Interviewer: A tryptophan stands out in this site on a bacterial alpha-ribazole phosphatase, and an 87-residue minibinder is modelled against it.

The target is: MMTRVILIRHGQTSWNVKKRYCGLTDLGLNAEGRRQAAKLSQRLREELIHKIYSSDRKRALQSAEIIFKGARIEKEGDLREMSFGIFEGQSFEEILRKHPLLYKKWLKRPFKVTIPGGESPMDFKKRIMRVFKKITLHNKGKTVAMVCHGGTISVILNHILKSEDFWKQIPASASLNIIEYKDSKVKIKLFNDTSHLPR

The starting binder is: MREEKVEEAEEFLNNLYPAAKFFQDMPPEEFLEFLRKVLKSAGVDKGVKIEIDEDDRLRVRFSSDKDVLTADDFLELMVKYLEEEEQ

Predicted structure:
Amino acid sequence: MMTRVILIRHGQTSWNVKKRYCGLTDLGLNAEGRRQAAKLSQRLREELIHKIYSSDRKRALQSAEIIFKGARIEKEGDLREMSFGIFEGQSFEEILRKHPLLYKKWLKRPFKVTIPGGESPMDFKKRIMRVFKKITLHNKGKTVAMVCHGGTISVILNHILKSEDFWKQIPASASLNIIEYKDSKVKIKLFNDTSHLPR
Amino acid sequence: MREEKVEEAEEFLNNLYPAAKFFQDMPPEEFLEFLRKVLKSAGVDKGVKIEIDEDDRLRVRFSSDKDVLTADDFLELMVKYLEEEEQ
């Protein structure tokens, strides 16, 4: 019995282009993000997917709606990206200028530093793992898709890899990532695949 | 000590580079150009070479021991550069 989990990072938004942290701010896809989602739809045409979940953020829902046109999409707020507090809407340049020591500290140890006004890293990890385990248990022996965010996917993959390399496991916008559970063993079948995108 | 300082500088830059990609799909050349501007603004660009290797990781080489920049040195230079850009 095999359980297959397809993790999708939402398509591009305007704040991705503008190099701005986007957590709770509820931006939708830009035109490129919509094209990326359409490419994912084509890439996944031959996949039999039994259940579709999405973060409740607009950018994730819009991606899911384009990728899985006509299918029922179940919203899961616990799949949201990290709340970035005072970094919200800021570029890395603005954060370097305004909060250089905090940013350096957070970059080195992202699960040891709570960004002021943001979500604690432990609460972030806890809610993601809770929703991920819930979904995978309810869908044993099935293929499920989860449309979510870069930080969300990194937490899931680091859990599976038993690693703490948050930055290394952040996949690109509109990337495809696949996990398979077979005989109580887990395997990352695909990571950060963008072969469906041009270039 | 020199090797340790280089490793810490590389670690900082290799944390910053993918964190920048986390917000956007920043081309490697755009990030390298930012770093080149920072180094040039500080007058230290001739003693420091930064490249992206085959594994998409930043490598930093210093021409001599006098040219070595720590992670804190890079941070300070970046802040100074960005404050001047704000004007």
């Amino acid at each position: 019995m095999m359980t297959r989990v397809i993790l999708i990072r939402h398509g591009q938004t305007s704040w991705n282009v503008k190099k701005r942290y986007c957590g709770l701010t509820d931006l939708g896809l830009n035109a490129e993000g919509r094209r990326q989602a359409a490419k994912l739809s084509q890439r996944l045409r031959e996949e039999l997917i039994h259940k579709i979940y999405s973060s409740d953020r607009k950018r994730a829902l819009q991606s899911a709606e384009i990728i899985f046109k006509g299918a029922r999409i179940e919203k899961e707020g616990d799949l949201r990206e990290m709340s970035f507090g005072i970094f919200e809407g800021q570029s890395f340049e603005e954060i370097l200028r305004k909060h250089p020591l905090l940013y350096k500290k957070w970059l080195k140890r992202p699960f040891k530093v709570t960004i002021p006004g943001g979500e604690s890293p432990m609460d972030f990890k806890k809610r993601i793992m809770r929703v991920f385990k819930k979904i995978t248990l309810h869908n044993k022996g099935k293929t499920v898709a989860m449309v979510c965010h870069g930080g969300t996917i990194s937490v899931i993959l680091n859990h599976i890899l038993k690693s703490e390399d948050f930055w290394k496991q952040i996949p690109a916008s509109a990337s495809l990532n696949i996990i398979e559970y077979k005989d109580s063993k887990v395997k990352i079948k695909l990571f950060n695949d963008t072969s469906h995108l041009p270039r | 000590m020199r090797e340790e300082k280089v490793e810490e500088a590389e670690e900082f830059l290799n944390n910053l580079y993918p964190a920048a990609k986390f917000f956007q799909d920043m081309p490697p050349e755009e990030f390298l150009e930012f770093l080149r501007k920072v180094l040039k603004s500080a007058g230290v660009d001739k003693g420091v070479k930064i490249e992206i290797d085959e594994d998409d990781r930043l490598r930093v080489r210093f021409s001599s021991d006098k040219d070595v920049l720590t992670a804190d040195d890079f941070l300070e230079l970046m802040v100074k550069y960005l404050e001047e850009e704000e004007q």

Designer: That tryptophan is the target's W167. All structures and outcomes here are computed, with no experiment behind them. Each step is compared with the baseline, the best design so far.

Interviewer: The binder's D72, in helix 3, forms a salt bridge with the target's K104. Should D72F be avoided?

Designer: Not necessarily; it's predicted to be neutral. The ring rests on the target's L101, perhaps offsetting the lost bridge. The baseline stays.

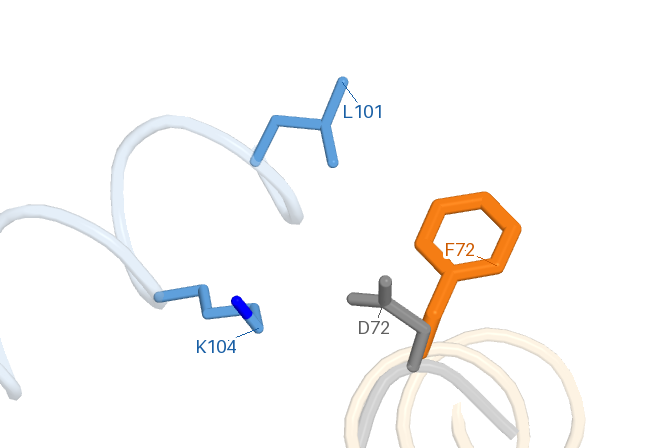
D72F near the target's L101 and K104, with the old side chain gray, the new one orange and target residues blue. In every panel, a dashed line is a polar contact in that particular model; only those that persist from model to model count as bonds in the text.

Interviewer: In helix 1, the binder's A19 sits against the target's W167. Does A19W sacrifice binding strength?

Designer: Yes, predicted strength falls. The tryptophan reaches the target's Y21, F84, W106 and W167, but the binder's F22 and F23 lose the target's I170 and Y21, respectively. Its bulk probably displaces these neighbours.

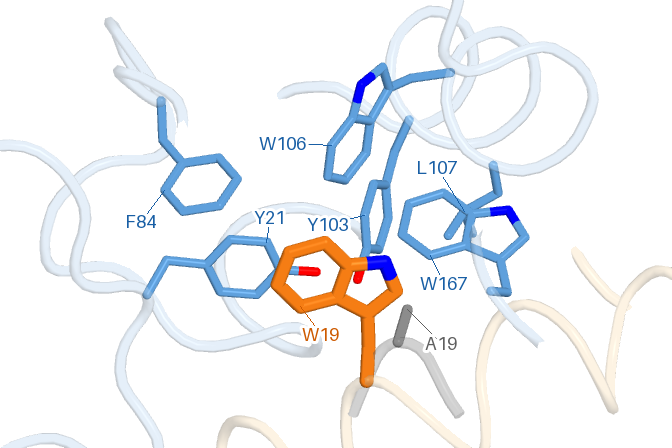
A19W among the target's Y21, F84, W106 and W167.

Interviewer: The binder's E86, in helix 3, lies against the target's R97 and pairs with its charge. Does E86M impair binding?

Designer: No, modelled binding is left intact. Methionine keeps the packing without the salt bridge, suggesting the charge is dispensable.

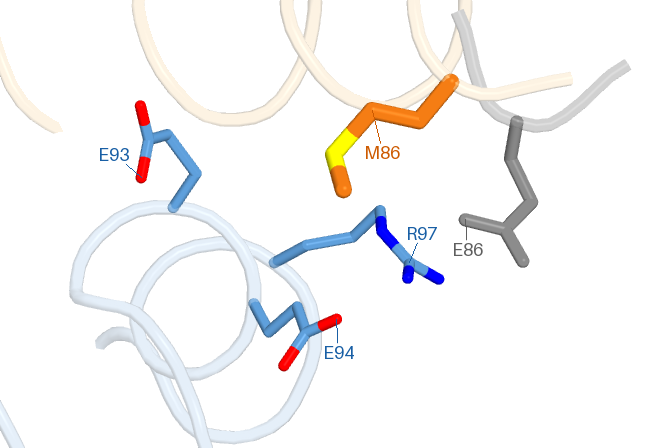
E86M beside the target's E93, E94 and R97.

Interviewer: The binder's E30, in helix 2, makes a salt bridge to the target's K19. Would you keep E30A or drop it?

Designer: Either way; predicted binding hardly shifts, so the baseline stands. Alanine has no stable contact with the target. Water may weaken the original bridge enough that little is lost.

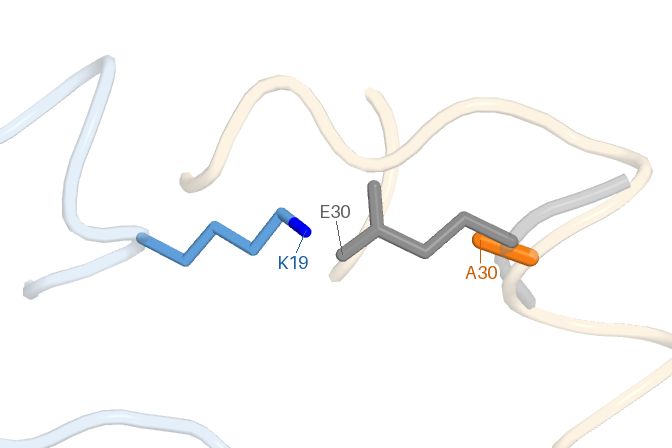
E30A with the target's K19.

Interviewer: The binder's L75, in helix 3, nestles against the target's P100 and K104. Does L75Y improve complementarity?

Designer: No, computed binding becomes far worse. Tyrosine adds contact with the target's L96 and a hydrogen bond to the P100 backbone, yet the binder's V79 loses P100. The longer side chain may keep the helix from seating.

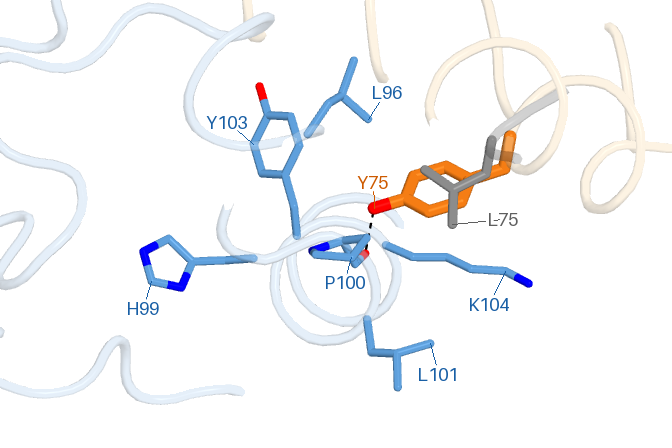
L75Y with the target's L96, P100 and K104.

Interviewer: The binder's E11, in helix 1, only grazes the target's K108. Is E11M bad news?

Designer: Neither good nor bad, by prediction. Methionine finds no lasting partner, which may explain why. The binder's F23 picks up the target's F166 and W167, without evident benefit.

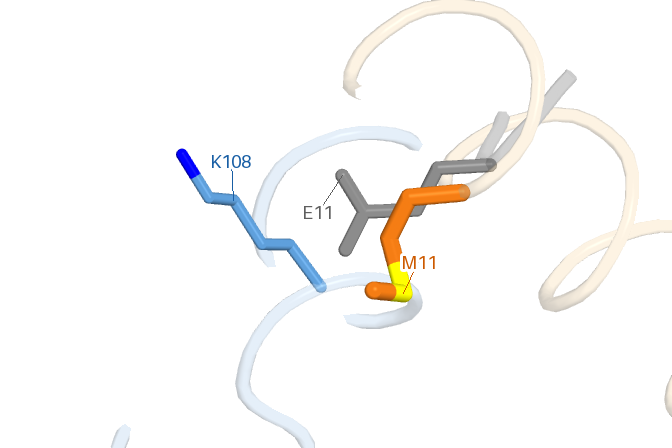
E11M near the target's K108.

Interviewer: In helix 3, the binder's L82 touches the target's E93, L96 and R97. Should L82F be avoided?

Designer: Yes, predicted binding drops. Phenylalanine keeps E93 and L96 but loses R97. A flat ring probably fits this spot less well than branched leucine.

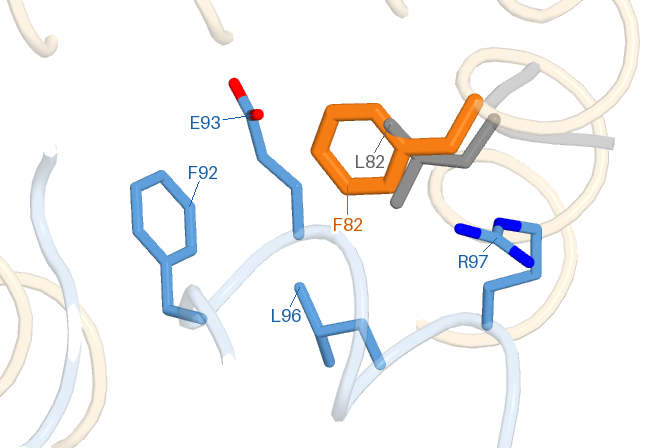
L82F with the target's E93, L96 and R97.

Interviewer: The binder's F12, in helix 1, leans on the target's K104. Does F12W sacrifice strength?

Designer: Yes, in the model it does. Tryptophan still meets K104, and the binder's N15 gains a hydrogen bond to the backbone of the target's L107. These contacts don't explain the decline.

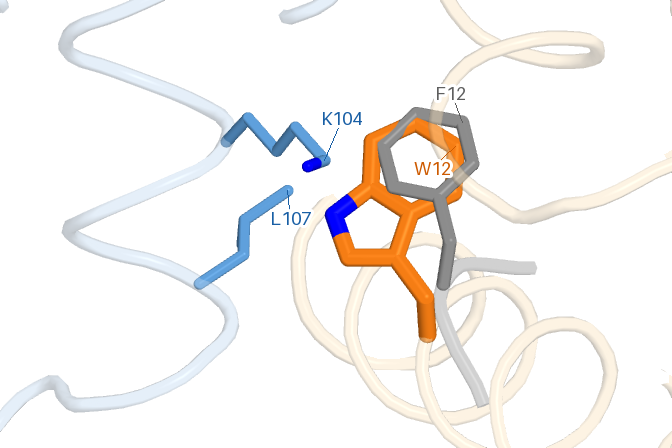
F12W beside the target's K104 and L107.

Interviewer: Back to the binder's E11, which brushes the target's K108. Does E11K impair binding?

Designer: No, binding is expected to hold. Like methionine, lysine makes no persistent contact, so it probably has room to avoid K108's like charge.

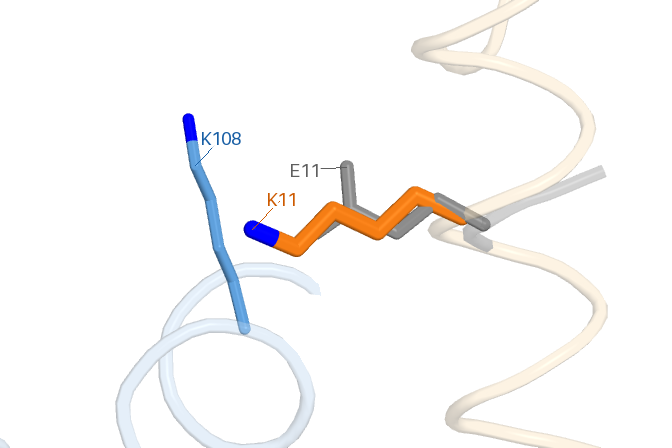
E11K near the target's K108.

Interviewer: Would you keep or drop L82Y, replacing the binder's leucine against the target's E93, L96 and R97?

Designer: Drop it; predicted binding suffers. Tyrosine retains only E93, while the binder's M78 takes up L96. Both aromatic replacements lose R97, which points to a problem of shape.

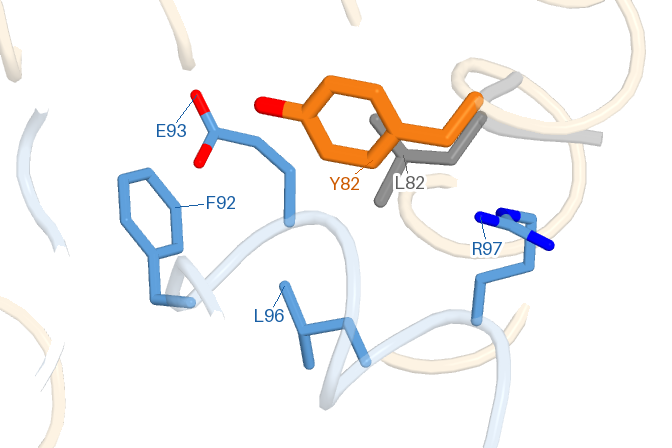
L82Y with the target's E93, L96 and R97.

Interviewer: Take the binder's E86 again, with its salt bridge to the target's R97. Does E86A improve complementarity?

Designer: No, computed binding is essentially unchanged. Even alanine touches R97, so a long side chain seems unnecessary.

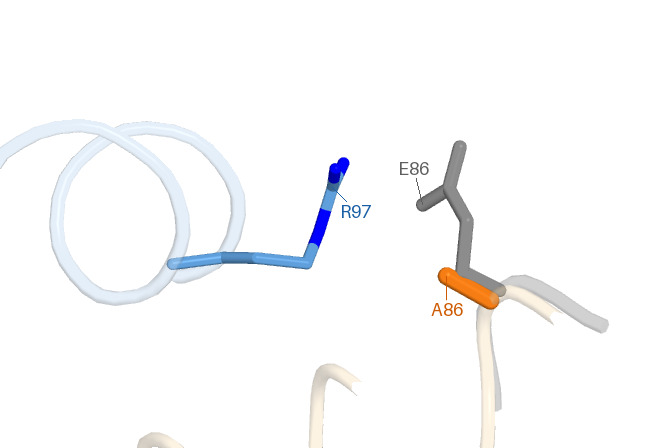
E86A beside the target's R97.

Interviewer: And is E86L bad news, with leucine replacing that same binder glutamate on the target's R97?

Designer: It's neither good nor bad in the prediction. Leucine also rests on R97. Apparently this position tolerates changes in both size and charge, and the baseline keeps glutamate.

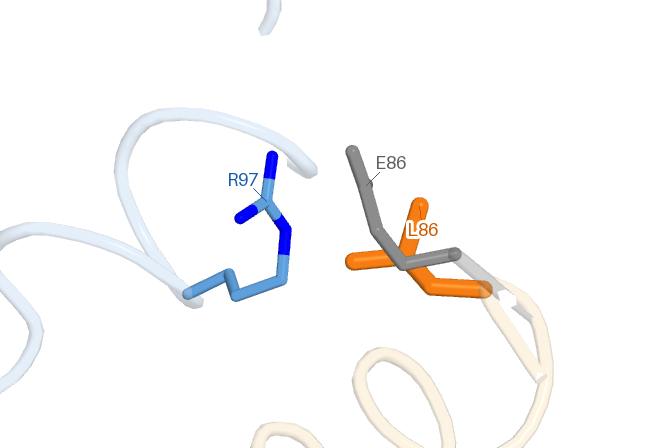
E86L beside the target's R97.

Interviewer: The binder's M26, in the loop after helix 1, contacts the target's K19 and F92. Should M26L be avoided?

Designer: Not necessarily; it's neutral in the model. Leucine holds K19 but lets go of F92, which other binder side chains may cover well enough.

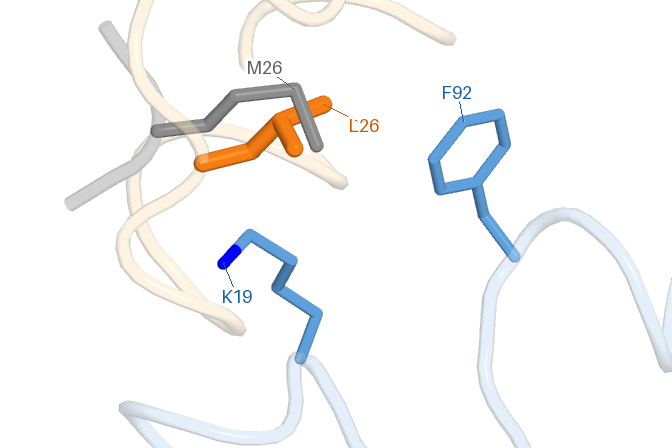
M26L with the target's K19 and F92.

Interviewer: The binder's F34, in helix 2, also lies against the target's F92. Does F34L sacrifice strength?

Designer: Yes, it costs predicted strength. Leucine still reaches F92, so the contacts alone give no explanation. Possibly a broad ring packs better against that aromatic partner, or better supports the binder's fold.

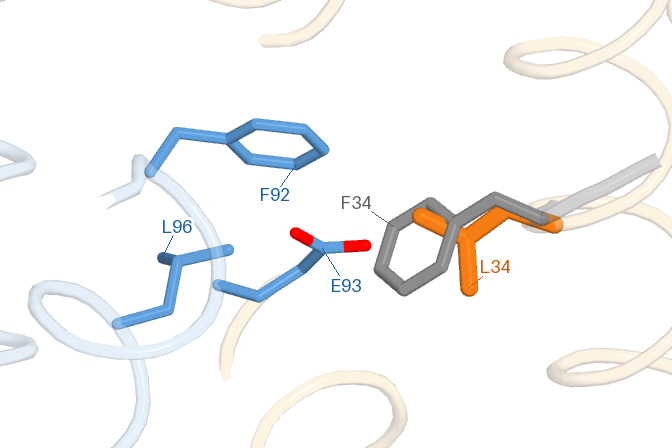
F34L with the target's F92, E93 and L96.

Interviewer: The binder's F22, in helix 1, touches the target's I170, and its backbone hydrogen-bonds to the target's R9. Does F22N impair binding?

Designer: No, it improves predicted binding and becomes the baseline. Asparagine keeps both interactions and adds a hydrogen bond to the I170 backbone, while the binder's F23 gains the target's G151 and W167. A small amide likely suits this exposed backbone, which phenylalanine's ring cannot satisfy.

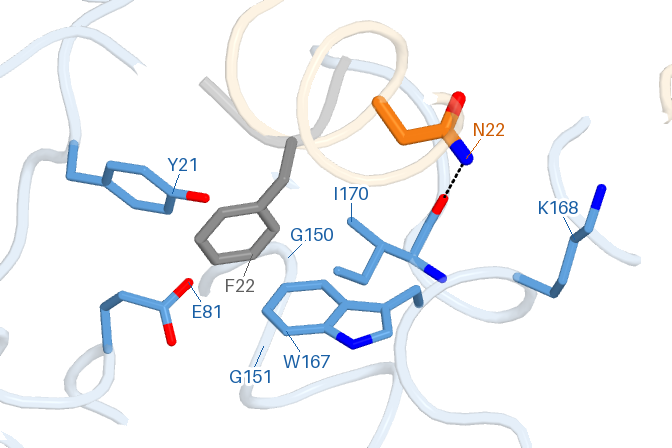
F22N among the target's Y21, G151, W167 and I170.

Interviewer: In that baseline, the binder's Q24, late in helix 1, lies against the target's K19 and Y21 and hydrogen-bonds to the K19 backbone. Would you keep Q24G or drop it?

Designer: Either way; modelled binding stays about level, so the baseline is unchanged. Glycine only skims the target's N16 and K19, and the binder's L16 loses the target's F92. Glutamine's hydrogen bond seems to bring little net gain.

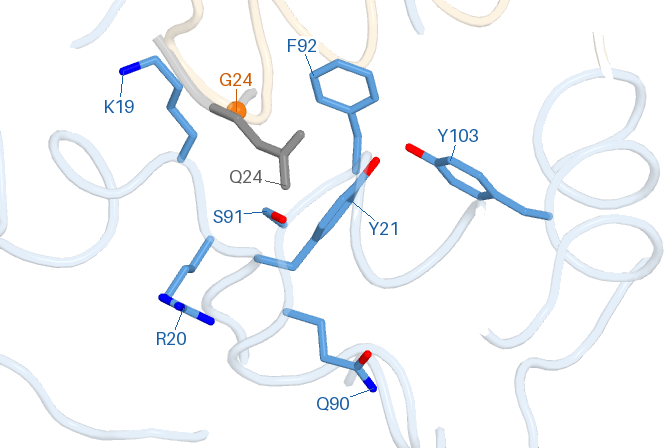
Q24G with the target's K19, Y21 and F92.

Interviewer: Does Q24L improve complementarity, replacing that binder glutamine and its contacts with the target's K19 and Y21?

Designer: Yes, predicted binding improves, and it joins F22N in the baseline. Leucine gives up the hydrogen bond but packs against the target's K19, R20, Y21 and F92. Those rings, and the hydrocarbon stems of lysine and arginine, probably favor a nonpolar partner. Elsewhere, the binder's E11 pairs with the target's K108 and its F34 reaches the target's L96, though its A20 loses F92.

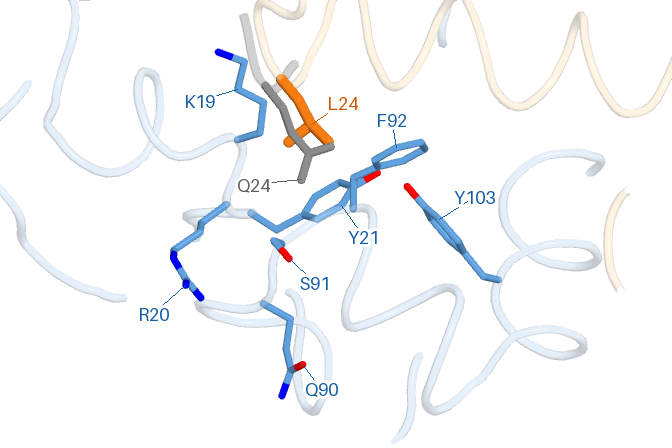
Q24L with the target's K19, R20, Y21 and F92.

Interviewer: Which design is best overall?

Designer: F22N/Q24L, predicted to be far better than the start, with a confidently modelled interface. Here the binder's N22 bonds to the backbone of the target's W167 instead of I170, so its exact partner is uncertain.

Its sequence is: MREEKVEEAEEFLNNLYPAAKNFLDMPPEEFLEFLRKVLKSAGVDKGVKIEIDEDDRLRVRFSSDKDVLTADDFLELMVKYLEEEEQ

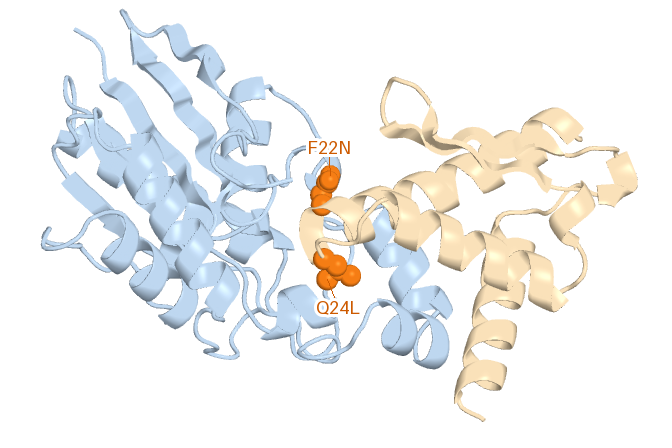
The final complex, with the target pale blue, the binder pale orange and the side chains changed by F22N/Q24L as orange spheres.

Interviewer: What does this target want from a binder?

Designer: Along the binder's helix 1, the predictions favor a small A19 against the target's W167, polar N22 near the target's backbone there, and nonpolar L24 by the target's Y21 and F92. Between those last two positions, the binder's F23 touches the target's Y21, F84, W167 and I170, though no step tests it.

They also favor phenylalanine at binder positions 12 and 34, facing the target's K104 and F92 respectively, and leucine at 75 and 82, along the target's surface from E93 to K104. The salt bridges from the binder's E30, D72 and E86 each look dispensable, and positions 11 and 26 tolerate the mutations tried.

The predictions argue against shrinking the binder's F34 to leucine, and against bulkier aromatic residues at 12, 19, 75 and 82, where any extra contacts fail to yield a better fit.